Interviewer: One tyrosine stands out on this target, a bacterial four-helix bundle protein, because four side chains of our starting minibinder gather around it.

The target sequence is: MLYKSHLEVPVFKLAHKLTLEIYRATEKFPRSEIYGIISQLRRAMASIPANIVEGFYRKSRKELIQFLIISRGSCGEVRYFLLLSKDLGYVNVDKYLELDSLVEEIHKQLNGWIRSLKAGA

The starting binder is: SMKELAKEMLAFMKRNPELLKRYFKAVKEGDKETVRKAIKEIKKRLIEAGLDPKEAMAGFAILTLEEDASYESAIAKLEKYLAEN

How do they meet?

Designer: That tyrosine is target Tyr57, held by the binder's third helix. All structures and binding effects here are computed, not measured, and may be mistaken. Mutated residues always belong to the binder, and the partners they touch to the target. Each design is compared with the incumbent, the best so far.

Interviewer: Valine 35 to phenylalanine comes with isoleucine 62 to leucine. Val35 touches Tyr57, while Ile62 has no steady partner. Would this bind better or worse?

Designer: Far worse, by prediction, with no reliable placement on the target. Phenylalanine may crowd Tyr57, but the two effects can't be separated.

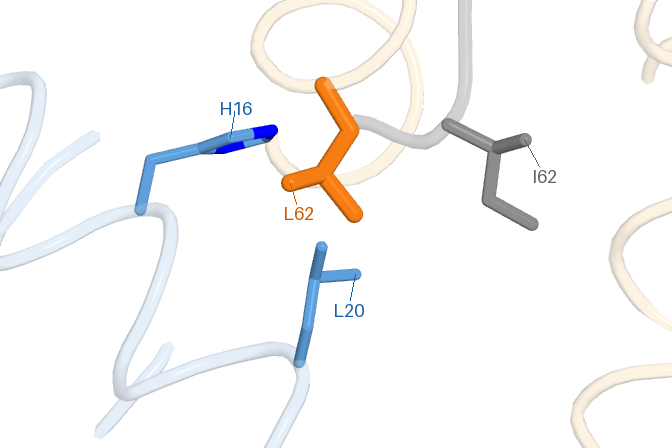
Isoleucine 62 to leucine near target His16 and Leu20, with the old side chain gray, the new one orange and target residues blue. Here and below, any dashes link polar atoms that lie close in one sampled model; the text follows the consensus of the predictions, so the two can differ.

Interviewer: Take valine 35 to glutamate, beside Tyr57, and lysine 43 to arginine, at a salt bridge with Glu54. Enhancing or reducing?

Designer: Expected to reduce affinity sharply. No convincing complex emerges, perhaps because burying a carboxylate against an aromatic ring is costly.

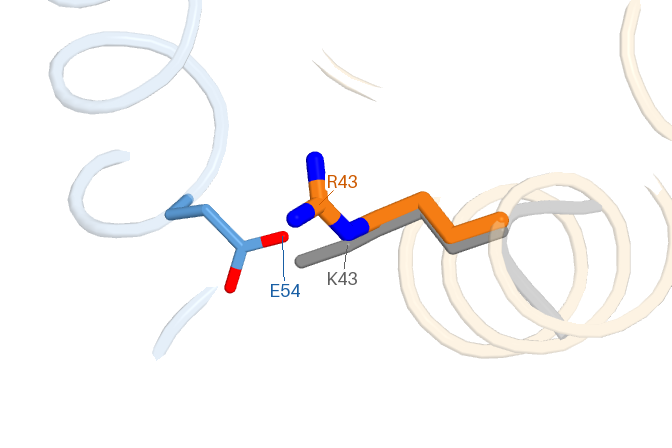
Lysine 43 to arginine beside target Glu54.

Interviewer: Valine 27 to isoleucine alters a contact with His6 and Leu7, and glutamate 33 to tryptophan a salt bridge with Lys59. Is the effect positive, negative or null?

Designer: Negative, as modelled, and the pose is uncertain. Tryptophan cannot supply that charge pairing, which may contribute.

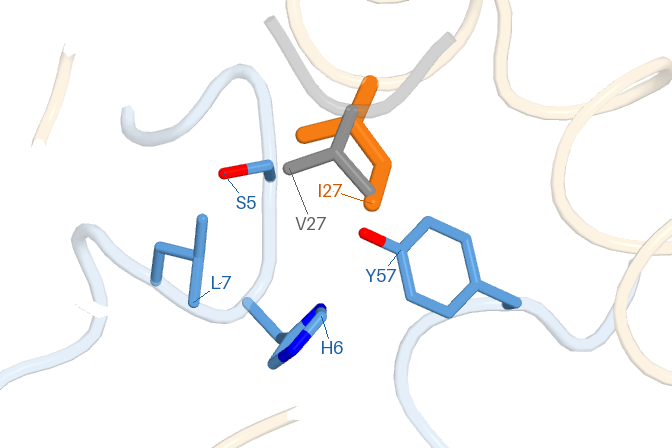
Valine 27 to isoleucine near target His6, Leu7 and Tyr57.

Interviewer: Should I order methionine 2 to leucine with valine 35 to isoleucine? The originals touch Tyr23 and Tyr57, respectively.

Designer: Predicted binding drops. Both mutations are conservative, and without a trustworthy pose the contacts offer no explanation.

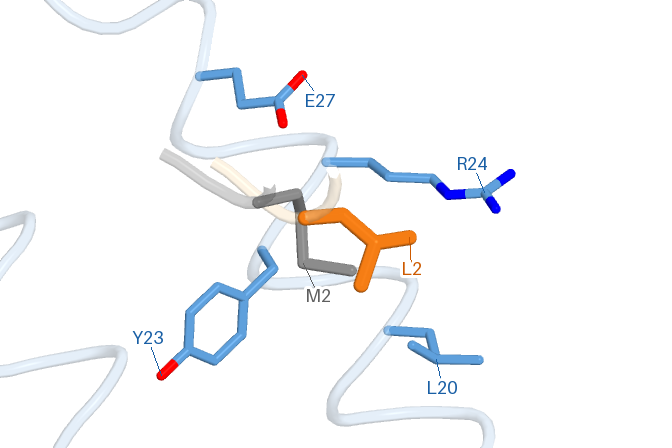
Methionine 2 to leucine near target Leu20 and Tyr23.

Interviewer: What is expected of lysine 32 to serine with alanine 61 to proline? Lys32 hydrogen-bonds to Tyr3's backbone and lies against Lys4, Phe56 and Tyr57. Ala61 has no stable contact.

Designer: Reduced affinity is expected, with the placement unresolved. Serine probably lacks the reach, and proline may disturb the binder's fourth helix.

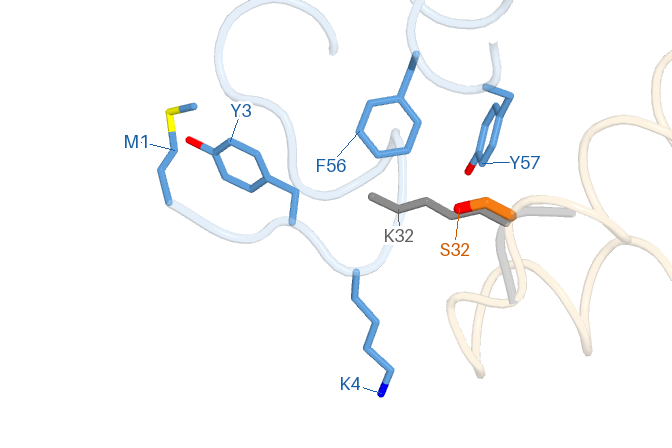
Lysine 32 to serine near target Tyr3, Lys4, Phe56 and Tyr57.

Interviewer: And the effect of glutamate 33 to lysine with arginine 36 to lysine? Glu33 pairs with Lys59, and Arg36 rests on Tyr57 near that same positive charge.

Designer: Computed to be negative. There is no dependable pose, but reversing the charge at 33 plausibly turns attraction into repulsion.

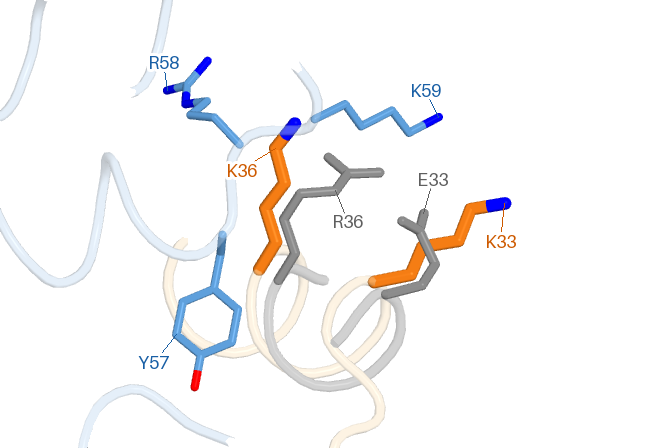
Glutamate 33 to lysine and arginine 36 to lysine near target Tyr57, Arg58 and Lys59.

Interviewer: Alanine 61 to threonine changes an unengaged position, and leucine 65 to serine a loop residue touching His16. Better or worse?

Designer: Better; predicted binding improves, and this becomes the incumbent. Thr61 meets Phe12, Pro49 and Ala50, Ser65 meets Phe12 and His16, and binder Ile62 now reaches Thr19 and Tyr23. A smaller loop residue may let the fourth helix settle in.

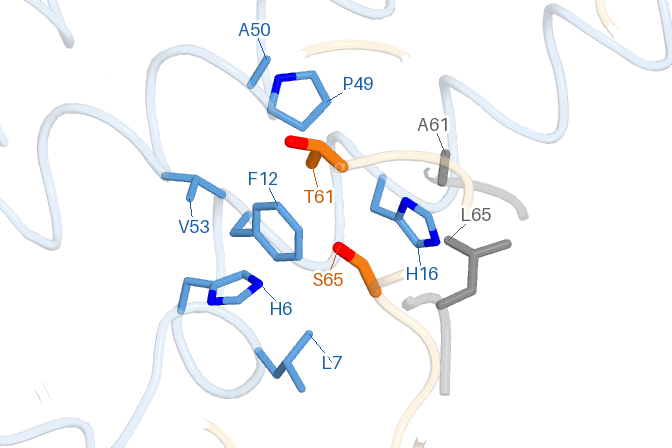
Alanine 61 to threonine and leucine 65 to serine near target Phe12, His16, Pro49 and Ala50.

Interviewer: Is glycine 30 to serine with alanine 58 to phenylalanine enhancing or reducing? Gly30, in a loop, grazes Lys4, and Ala58 sits against Ala46.

Designer: Expected to be reducing. Ser30 has no steady partner, and Phe58 meets Tyr3, Phe56 and Leu64 in a shifted pose. Binder Val27 loses Leu7, and binder Lys32 loses Tyr3 and Lys4. The ring may be too bulky for the earlier arrangement.

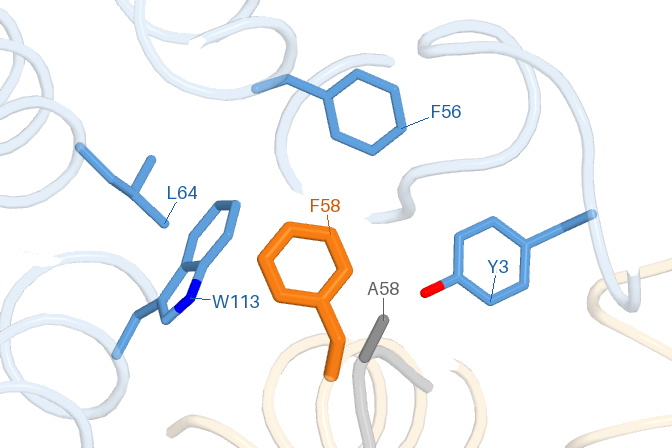
Alanine 58 to phenylalanine near target Tyr3, Phe56 and Leu64.

Interviewer: Consider valine 27 to leucine, against His6 and Leu7, with lysine 32 to threonine, against Tyr3, Lys4, Phe56 and Tyr57. Which way does affinity move?

Designer: The predicted effect is negative. Leu27 keeps both partners, but Thr32 keeps only Tyr57, so losing lysine's reach and hydrogen bond is the likelier cause.

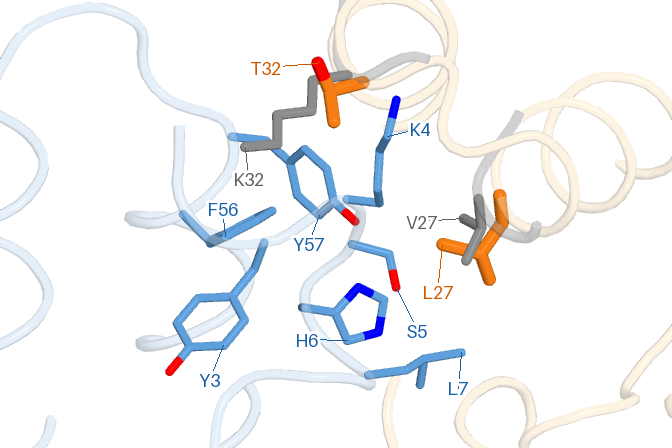
Valine 27 to leucine and lysine 32 to threonine near target Tyr3, His6, Leu7 and Tyr57.

Interviewer: I'm weighing arginine 36 to phenylalanine with isoleucine 62 to leucine. Arg36 touches Tyr57 and Lys59, while Ile62 touches Thr19, Tyr23 and Ala46. Better or worse?

Designer: Better, as modelled, and both carry forward. Phe36 lies against Tyr57 and Arg58, and Leu62 against Thr19, Leu20 and Tyr23. Relief of repulsion near target Lys59 and a better hydrophobic fit could each help.

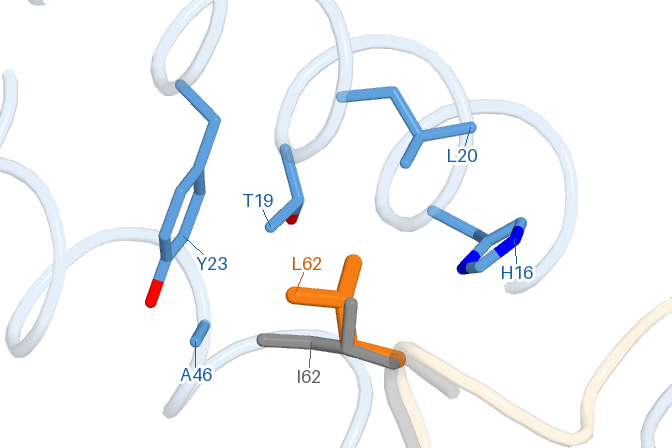
Isoleucine 62 to leucine near target Thr19, Leu20 and Tyr23.

Interviewer: Now methionine 2 to valine, at Tyr23, with threonine 61 to tyrosine, at Phe12 and Ala50. Enhancing or reducing?

Designer: Expected to be enhancing, making this the incumbent. Val2 keeps Tyr23, while Tyr61 spans Ala50, Val53 and Glu54 and hydrogen-bonds to that glutamate. Binder Ala58 loosens from Ala46. Tyrosine's reach may explain the gain, though neither mutation appears alone.

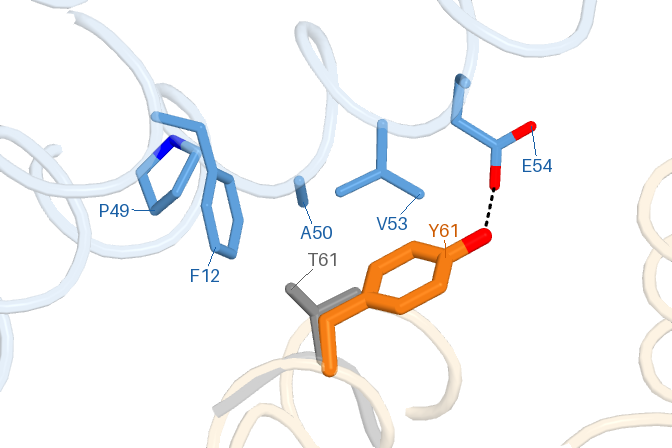
Threonine 61 to tyrosine near target Ala50, Val53 and Glu54.

Interviewer: Tyrosine 61 to proline changes that same residue, and glutamate 66 to aspartate a loop residue brushing Leu7. Positive, negative or null?

Designer: Strongly negative, by prediction. Asp66 still brushes Leu7, but Pro61 holds nothing steadily. The pose shifts, and binder Ser65 loses Phe12. Proline removes the ring and probably distorts the helix.

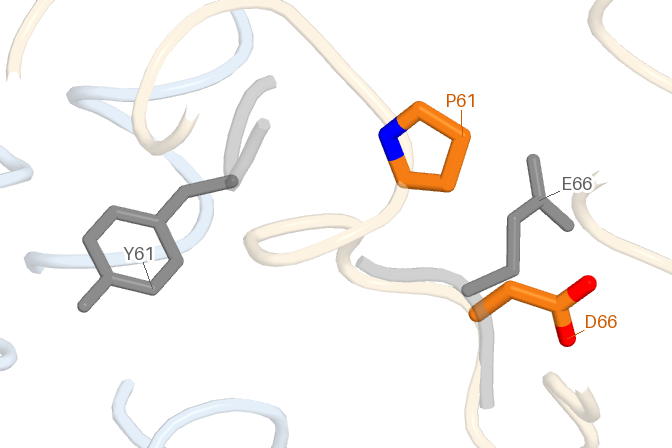
Tyrosine 61 to proline and glutamate 66 to aspartate, with no target residue near enough to draw.

Interviewer: Would you order tyrosine 61 to phenylalanine with leucine 62 to asparagine? Tyr61 bonds to Glu54, and Leu62 covers Thr19, Leu20 and Tyr23.

Designer: Predicted binding is far worse. Phe61 keeps the packing without the hydrogen bond, Asn62 only skims its patch, and binder Val2 loses Tyr23. The missing hydroxyl, the polar amide or both could be responsible.

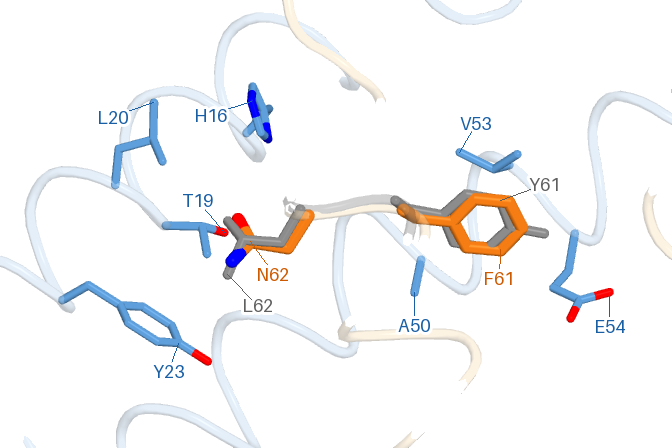
Tyrosine 61 to phenylalanine and leucine 62 to asparagine near target Leu20, Tyr23 and Glu54.

Interviewer: Does lysine 28 to leucine with glycine 30 to serine enhance or reduce affinity? Lys28 makes a backbone hydrogen bond to Lys4, which Gly30 grazes.

Designer: It is expected to reduce it. Ser30 touches Lys4 and bonds to its backbone, but Leu28 disengages and binder Ile39 loses Tyr57. The new bond apparently doesn't repay those losses.

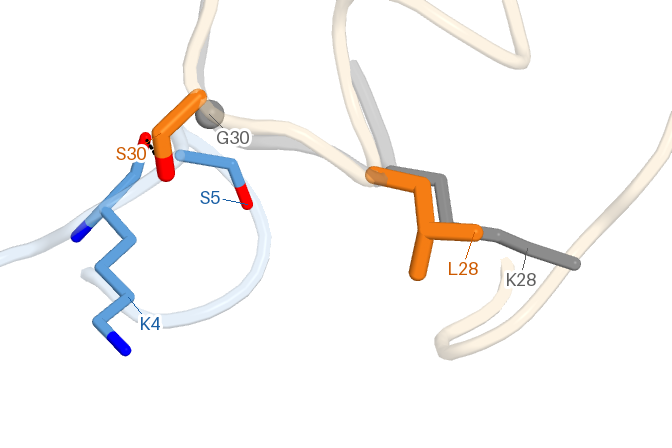
Lysine 28 to leucine and glycine 30 to serine near target Lys4 and Ser5.

Interviewer: What is the effect of lysine 43 to arginine with serine 65 to glutamate? Lys43 pairs with Glu54 near Arg58, and Ser65 touches Phe12.

Designer: Computed to be strongly negative. Arg43 keeps the salt bridge, while Glu65 trades Phe12 for a hydrogen bond to His6 and a backbone one to His16. A larger, charged residue may fit poorly there.

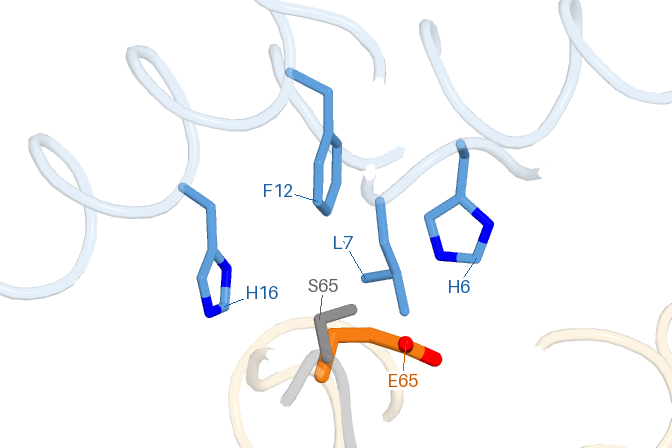
Serine 65 to glutamate near target His6, Phe12 and His16.

Interviewer: Is phenylalanine 36 to glutamine with alanine 58 to glycine better or worse? Phe36 covers Tyr57 and Arg58, and Ala58 lightly touches Ala46 and Ala50.

Designer: Far worse, as modelled. Gln36 touches Tyr57 and Lys59 and bonds to Tyr57's backbone, while Gly58 grazes Ala50. Binder Val2, Lys32 and Leu62 each lose a contact. Lost aromatic packing and a more flexible helix are both plausible causes.

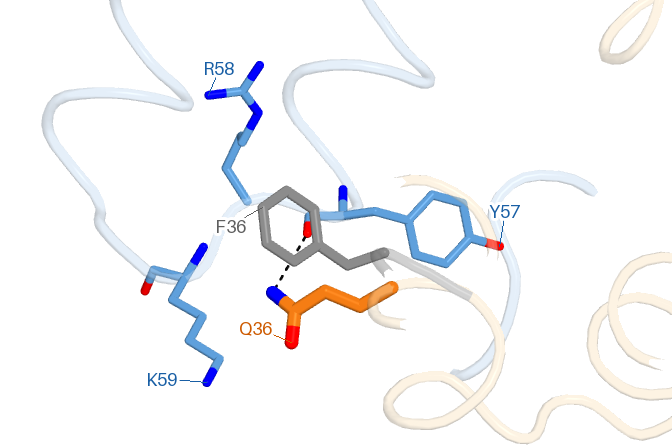
Phenylalanine 36 to glutamine near target Tyr57, Arg58 and Lys59.

Interviewer: Take lysine 32 to leucine, at Tyr3, Phe56 and Tyr57, with serine 65 to leucine, at Phe12. Enhancing or reducing?

Designer: Expected to be greatly reducing, with no credible pose. Leucine cannot make lysine's side-chain hydrogen bond, and restoring bulk at 65 may crowd the loop.

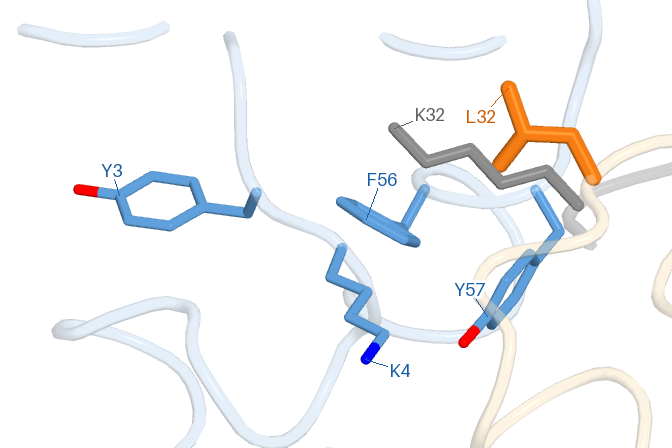
Lysine 32 to leucine near target Tyr3, Phe56 and Tyr57.

Interviewer: And glutamate 29 to proline with leucine 62 to valine? Glu29 skims Lys4, and Leu62 rests on Thr19, Leu20 and Tyr23. Positive, negative or null?

Designer: Negative, by prediction. Pro29 still skims Lys4, but Val62 makes only glancing contacts and binder Val2 loses Tyr23, despite gains at target Ala46 and His16. Valine seems too short, and proline may strain the second helix.

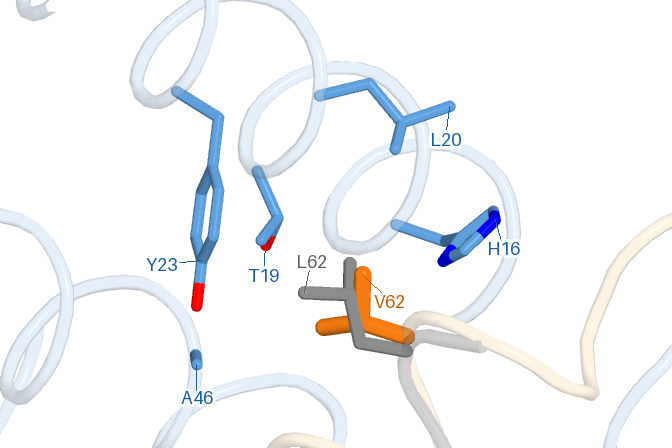
Leucine 62 to valine near target Thr19, Leu20 and Tyr23.

Interviewer: Which design comes out best?

Designer: The one combining methionine 2 to valine, arginine 36 to phenylalanine, alanine 61 to tyrosine, isoleucine 62 to leucine and leucine 65 to serine. It is predicted to bind far better than the start, with a confidently modelled interface.

Its sequence is: SVKELAKEMLAFMKRNPELLKRYFKAVKEGDKETVFKAIKEIKKRLIEAGLDPKEAMAGFYLLTSEEDASYESAIAKLEKYLAEN

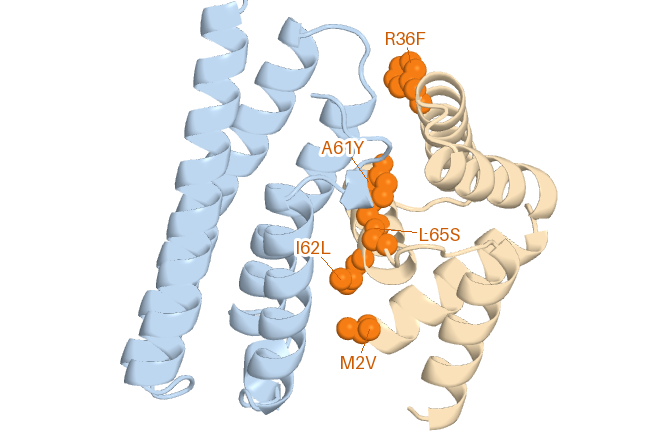
The whole final complex, target pale blue and binder pale orange, with side chains that differ from the start as orange spheres.

Interviewer: So what does this target want from a binder?

Designer: The predictions favor surrounding target Tyr57 with hydrophobic side chains, here binder Val35, Phe36 and Ile39. Around them, the binder's long Lys32 reaches Tyr3's backbone, its Glu33 and Lys43 pair with Lys59 and Glu54, and its Val27 and Lys28 hold His6 and Lys4.

On the binder's fourth helix, they favor an aromatic hydrogen-bond donor at 61, facing Glu54, and leucine at 62, covering Leu20 and sharing Tyr23 with binder Val2. Small residues suit binder positions 58 and 65, alanine and serine respectively.

They disfavor proline in these helices, shorter side chains at 32 or 62, and hydrogen bonds gained at the expense of packing. Because the mutations come in pairs, each single-position preference remains an inference.